# Interface edits in a minibinder against a bacterial ATPase

The target is a bacterial ATPase, or possibly one domain of it.

Target sequence: MANKTVVIAEPNKQELFITREFDVPRELVFNAHVDPDQYVQWVGPNDLEMSIQKLDARDGGTFEFTHTRGGHSYRFFGSYHEVLKNERIIGTFEFDGLPERGHVILGKTTFEELPNGRSRLVHQSVFMSVADRDGMVQSGMERGVREGYEKLDKLFAQMQEPNTASA

Starting binder sequence: MAMSKREMFALVVGIGVLYFARIGDEEAFMDWLEEMAEFFGISEEEREEIRREFRERFREYRREARR

Structure prediction before any mutation:
Amino acid sequence: MANKTVVIAEPNKQELFITREFDVPRELVFNAHVDPDQYVQWVGPNDLEMSIQKLDARDGGTFEFTHTRGGHSYRFFGSYHEVLKNERIIGTFEFDGLPERGHVILGKTTFEELPNGRSRLVHQSVFMSVADRDGMVQSGMERGVREGYEKLDKLFAQMQEPNTASA
Amino acid sequence: MAMSKREMFALVVGIGVLYFARIGDEEAFMDWLEEMAEFFGISEEEREEIRREFRERFREYRREARR
């Protein structure tokens, strides 16, 4: 049975919340957010010629990566306000290919332990305006979030080989 | 925070339509939308629906901006 992705976007607010449970310990979920080799497997496919200029996941660090497809390159970047190992990440995110700068998103991702070796991710995004938040929500973001976490499930399944039927 | 490719598409076009509606250049918006859909790997089947939806959304925002 697949774990459900829940997106909550209350009317007239600049924020939204996402929650998702995983069938792995929170350490694995946290590592998938800060380890470049894992990050690229569920966030963006390597067939986009992803180039990571920096992924410095620590208090006061920054990240910057570029995706290239068909002769077009686009930059994504942000900063880390707080990276608390296995517990919480607070940072910013901006896409540099919008026609104007300044549409920054502040995100907080909290990683919680659940019984039986499971975990829960709680993410809060705060946008610069209600219009920015509504624009993203109304453009199919929930599908994208769900699909991304489904890819993350596949990554975890590869790490946790369940079959020991021999011998 | 990490965003999937499809999630990033939603962010980009959802905010981008606001800018282009403020400018009032529908042709430039639809060209840019197509470029973003191609870049983010949106299927040809889904692209037809996206073009229709976002043209309507652009025009709605455009009507509001003229007030």

All structures and effects described here come from computation, and none from experiment.

## 1. Binder positions 5, 7 and 14

The first design changes lysine 5 to glutamate, glutamate 7 to methionine and glycine 14 to alanine, all in helix 1. Lys5 lies against target Pro45, near the like-charged Arg69. Glu7 meets target Met136, Gly144 and Val145, while Gly14 grazes Gly135, Met136 and Ser139.

The modelled interface deteriorates, and the starting binder remains the parent. Glu5 forms a salt bridge with target Arg69, Met7 adds Met141, and Ala14 settles against Gly135 and Met136. Binder Ala2 and Ile15 lose target Tyr39 and Asp132, respectively, so the bulkier helix may sit differently.

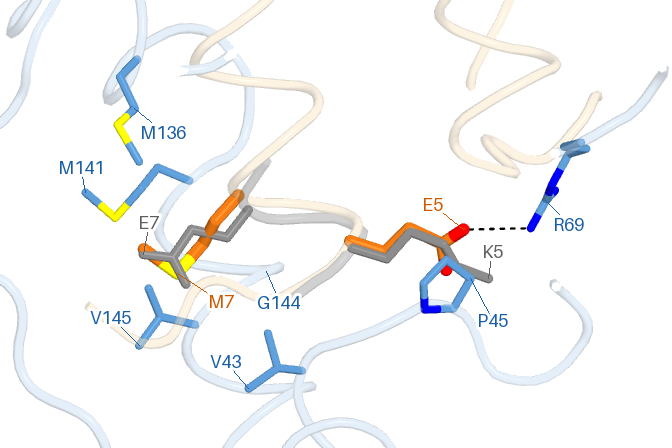
Glutamate 7 to methionine and lysine 5 to glutamate near target Pro45, Arg69 and Met141, with old side chains gray, new ones orange and target residues blue. Throughout, dashed lines are the polar contacts of just the one model drawn; the discussion ignores those that don't recur across predictions.

## 2. Binder positions 5 and 22

Here the edits are lysine 5 to aspartate, beside target Pro45 and Arg69, and arginine 22 to histidine. Arg22, in helix 1, forms a salt bridge with target Glu100.

The pair is predicted to be tolerated, without gain. Asp5 keeps Pro45, and His22 has no lasting partner. Either the bridge matters little or relief of repulsion from Arg69 offsets its loss.

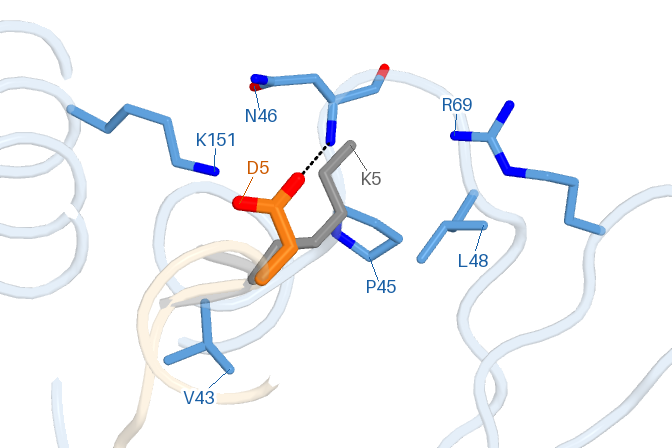
Lysine 5 to aspartate near target Pro45 and Arg69.

## 3. Binder position 15

A single edit takes isoleucine 15 to serine. Ile15, in helix 1, rests against target Leu98, His103 and Asp132.

The prediction is level with the parent. Ser15 gives up Leu98, keeps His103 and hydrogen-bonds to Asp132, which may compensate for the lost hydrophobic contact.

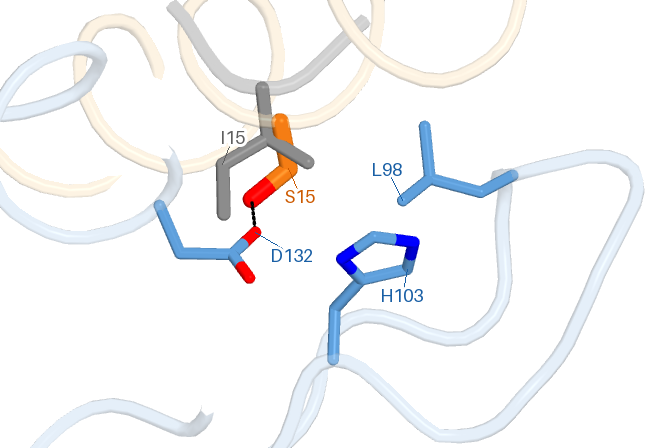
Isoleucine 15 to serine with target Leu98, His103 and Asp132.

## 4. Binder position 46

This design changes glutamate 46 to asparagine in helix 3, where Glu46 pairs with target Arg143.

The edit is predicted to be harmless but brings no benefit. Neutral Asn46 loses the salt bridge, which therefore seems to contribute little.

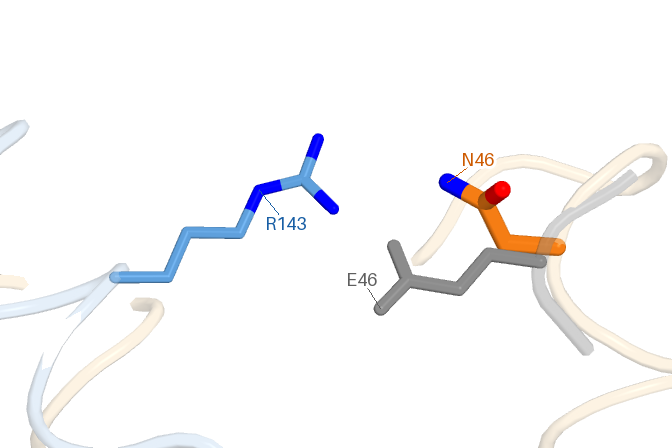
Glutamate 46 to asparagine beside target Arg143.

## 5. Binder positions 6, 8 and 46

The edits are arginine 6 to phenylalanine, methionine 8 to glutamine and glutamate 46 to aspartate. In helix 1, Arg6 touches target Gly144 and bonds to the Ser139 backbone, while Met8 touches Phe76. Target Arg143 lies near Arg6 and pairs with Glu46.

The modelled interface holds steady, and the parent stays. Phe6 leans on Arg143, Asp46 preserves the salt bridge, and Gln8 adds a hydrogen bond to target His67. Losing the Ser139 bond may cancel any gain.

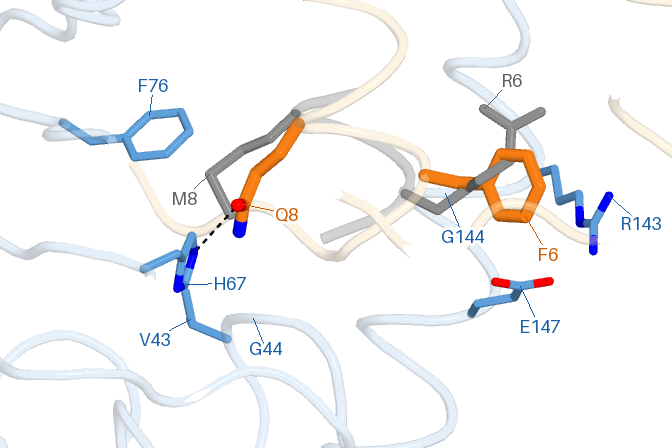
Arginine 6 to phenylalanine and methionine 8 to glutamine with target His67, Phe76 and Arg143.

## 6. Binder positions 13, 39 and 54

This design changes valine 13 to alanine, phenylalanine 39 to methionine and phenylalanine 54 to glycine. Val13 (helix 1) brushes target Ser139, which Phe54 (helix 3) also contacts. Phe39 (helix 2) spans target His67, Thr68, Arg69, His72 and Tyr74.

It comes out even in the prediction and is set aside. Ala13 still brushes Ser139, Gly54 loses it, and Met39 retains His67, Tyr74 and a backbone bond to Arg69. New contacts, including binder Met36 with target Phe95, may make up for the missing rings.

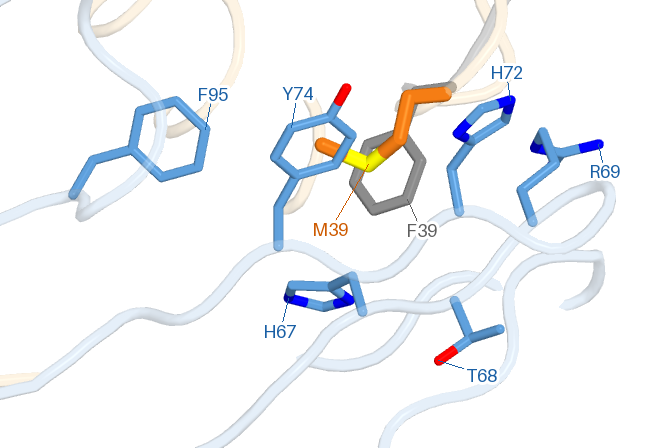
Phenylalanine 39 to methionine with target His67, Arg69, His72 and Tyr74.

## 7. Binder positions 5, 35 and 39

The edits are lysine 5 to glutamine, glutamate 35 to tryptophan and phenylalanine 39 to lysine. Lys5 touches target Pro45. In helix 2, Glu35 hydrogen-bonds to target Tyr74, and Phe39 covers the patch around it.

No clear change is predicted, so the parent stands. Gln5 gains a backbone bond to target Val43, Trp35 only skims His72, and Lys39 lies along His72 and Tyr74 while bonding to the Ser73 backbone. Binder Glu38 now pairs with target Arg69, suggesting that this patch accepts alternative arrangements.

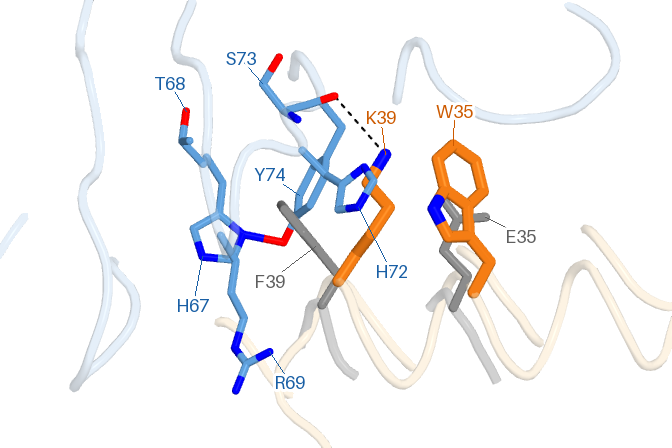
Phenylalanine 39 to lysine and glutamate 35 to tryptophan with target His72, Ser73 and Tyr74.

## 8. Binder position 19

The only edit is tyrosine 19 to isoleucine in helix 1. Tyr19 lies against Pro99 and Glu100 in a target loop.

The modelled interface improves greatly, and this design becomes the parent. Ile19 keeps those contacts and adds target Leu98 and His103. A compact, branched hydrophobic side chain probably fits the loop more closely than the long aromatic one.

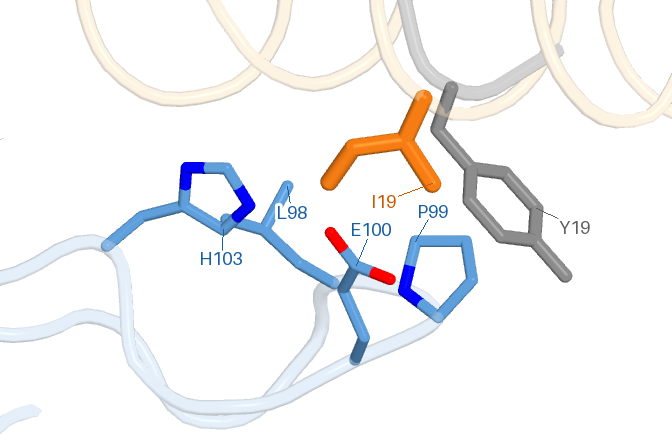
Tyrosine 19 to isoleucine with target Leu98, Pro99, Glu100 and His103.

## 9. Binder positions 5, 12 and 32

This design changes lysine 5 to proline, valine 12 to alanine and tryptophan 32 to tyrosine. The old residues touch target Pro45, Phe95 and Leu98, respectively.

The combination is predicted to be advantageous and is carried forward. Pro5 and Ala12 keep their partners, Tyr32 in helix 2 makes only glancing contact, and binder Leu11 gains target Phe95. Proline may stabilize the start of helix 1, and smaller side chains may allow a closer approach, but the effects cannot be separated.

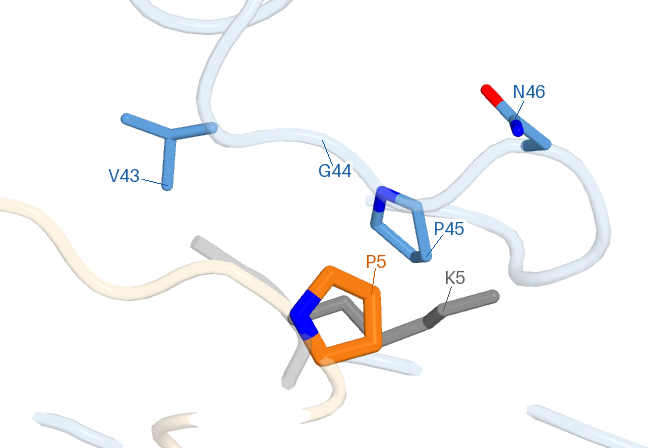
Lysine 5 to proline near target Val43, Gly44 and Pro45.

## 10. Binder position 46

The edit is glutamate 46 to phenylalanine, at the salt bridge with target Arg143.

It is predicted to be tolerated, with no advantage over the parent. Phe46 only grazes Arg143, again implying that the bridge is dispensable.

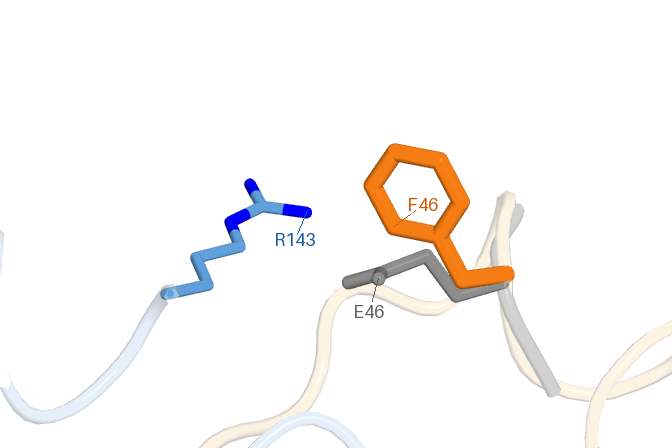
Glutamate 46 to phenylalanine beside target Arg143.

## 11. Binder positions 23 and 46

Isoleucine 23 to arginine accompanies glutamate 46 to phenylalanine. Ile23, in helix 1, has no persistent target partner, while Glu46 pairs with target Arg143.

The design ties with the parent in the prediction and is not kept. Arg23 bonds to the target Pro99 backbone and pairs with Glu100, while Phe46 stays clear of the target. Competition from water may limit the value of these polar contacts.

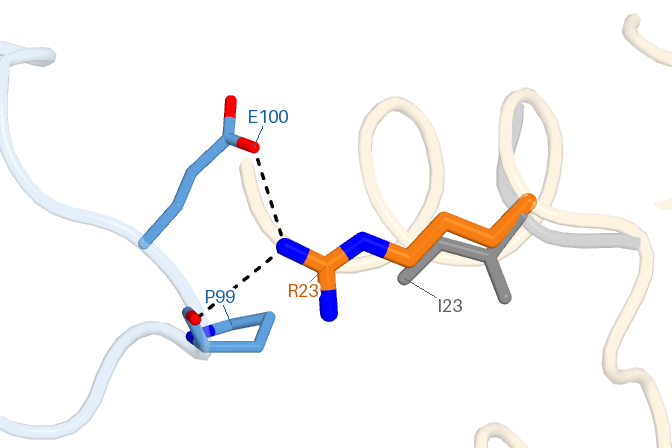
Isoleucine 23 to arginine with target Pro99 and Glu100.

## 12. Binder positions 11, 15 and 22

The edits are leucine 11 to threonine, isoleucine 15 to methionine and arginine 22 to glutamine. Leu11, in helix 1, sits among target Phe93, Phe95, Ile105 and Met136. Ile15 meets target Leu98, His103 and Asp132, and Arg22 pairs with Glu100.

The set is predicted to be severely damaging and is discarded. Thr11 makes only faint contact, Met15 extends to target Ile105 and Phe127, and Gln22 loses the bridge. Small, polar threonine in a hydrophobic pocket is the likeliest cause, though it is not tested alone.

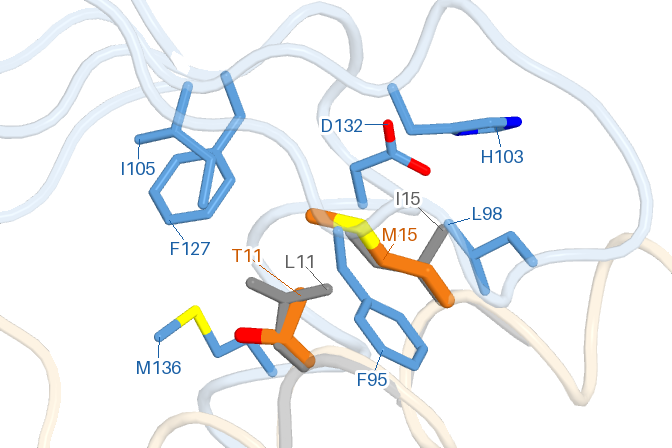
Isoleucine 15 to methionine and leucine 11 to threonine with target Phe95, Ile105, Phe127 and Met136.

## 13. Binder positions 7, 11 and 12

This design changes glutamate 7 to tyrosine, leucine 11 to isoleucine and alanine 12 to tryptophan. Glu7 touches target Gly144 and Val145, Leu11 occupies the hydrophobic pocket, and Ala12 meets target Phe95.

It comes out far behind in the prediction, leaving the parent in place. Tyr7 and Trp12 spread over more of the target, but Ile11 loses Phe93 and Phe95, and binder Met3 loses target Met136. The large rings may crowd the helix, or isoleucine may fit the pocket poorly.

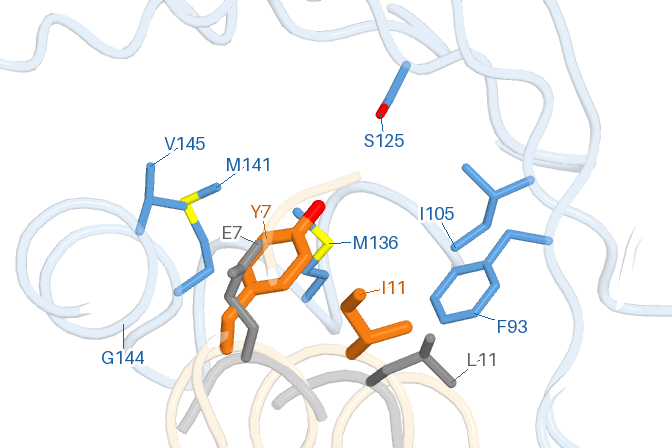
Glutamate 7 to tyrosine and leucine 11 to isoleucine with target Phe93, Ile105, Met136 and Met141.

## 14. Binder positions 8 and 15

Methionine 8 to glutamine is combined with isoleucine 15 to serine. In this parent, Met8 touches target His67 and Phe76, and Ile15 touches Leu98, His103 and Asp132.

The modelled interface is essentially unchanged, and neither edit is retained. Gln8 hydrogen-bonds to target His67 and the Val43 backbone and adds Phe65. Ser15 bonds to Asp132 but loses His103, so gains and losses may balance.

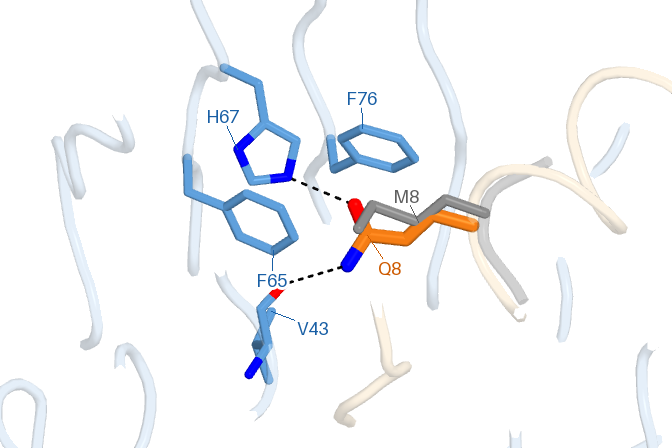
Methionine 8 to glutamine with target Val43, Phe65, His67 and Phe76.

## 15. Binder position 61

The edit is tyrosine 61 to phenylalanine in helix 3, where Tyr61 lightly touches target Gln138.

This is predicted to be harmless, and the parent is unchanged. Phe61 loses a contact that was probably too slight to matter.

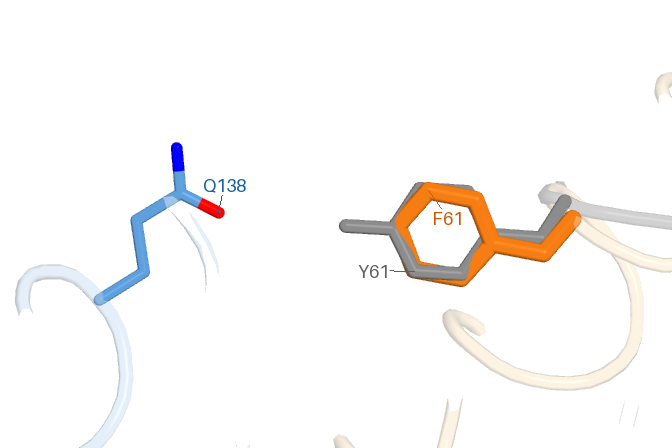
Tyrosine 61 to phenylalanine near target Gln138.

## 16. Binder positions 8 and 50

Methionine 8 to glutamine is paired with isoleucine 50 to asparagine. Met8 touches target His67 and Phe76, while Ile50, in helix 3, has no consistent target contact.

The design comes out ahead in the prediction and replaces the parent. Gln8 again bonds to target His67 and the Val43 backbone, binder Met1 gains target Thr92 and Gly107, and Asn50 stays off the interface. Glutamine may satisfy polar groups that methionine cannot. However, its earlier combinations were neutral, so an indirect contribution from Asn50 remains possible.

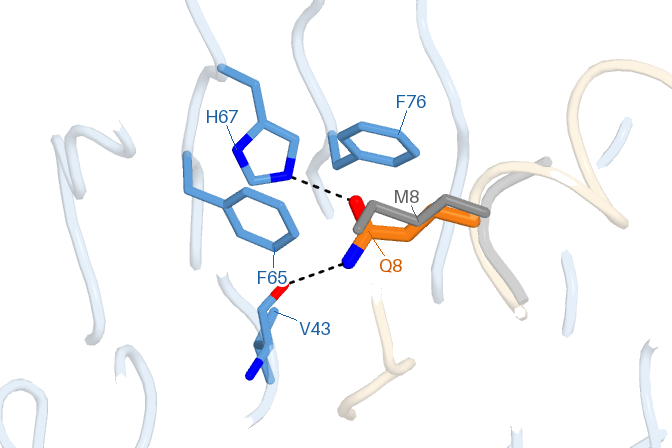
Methionine 8 to glutamine among target Val43, Phe65, His67 and Phe76.

## Final design and target preferences

Design 16 is the best overall and is predicted to be far ahead of the starting binder. It carries Pro5, Gln8, Ala12, Ile19, Tyr32 and Asn50.

Final binder sequence: MAMSPREQFALAVGIGVLIFARIGDEEAFMDYLEEMAEFFGISEEEREENRREFRERFREYRREARR

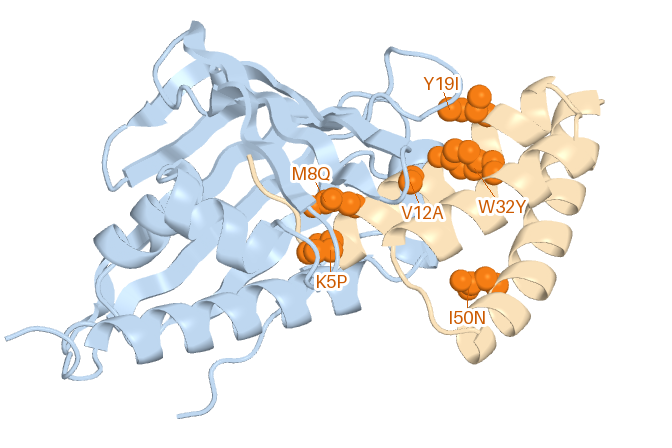
The final complex, with the target pale blue, the binder pale orange and side chains that differ from the start shown as orange spheres.

The predictions favor an interface carried mainly by binder helix 1. The clearest preference is for isoleucine over tyrosine at position 19, against the target loop from Leu98 to His103. Evidence from combined edits supports leucine at 11 for target Phe93, Phe95, Ile105 and Met136, a small residue at 12, proline at 5, and glutamine at 8 to bond with target His67 and Val43. Binder Met1 to Met3 and Phe39 also make broad contacts, although position 39 accepts substitutes in combination with other edits.

The predictions disfavor combinations that replace binder Leu11 or add bulk at positions 7 and 12. Binder positions 15, 46 and 61 are permissive, and adding or removing salt bridges to target Glu100 and Arg143 appears to matter less than a close fit along helix 1.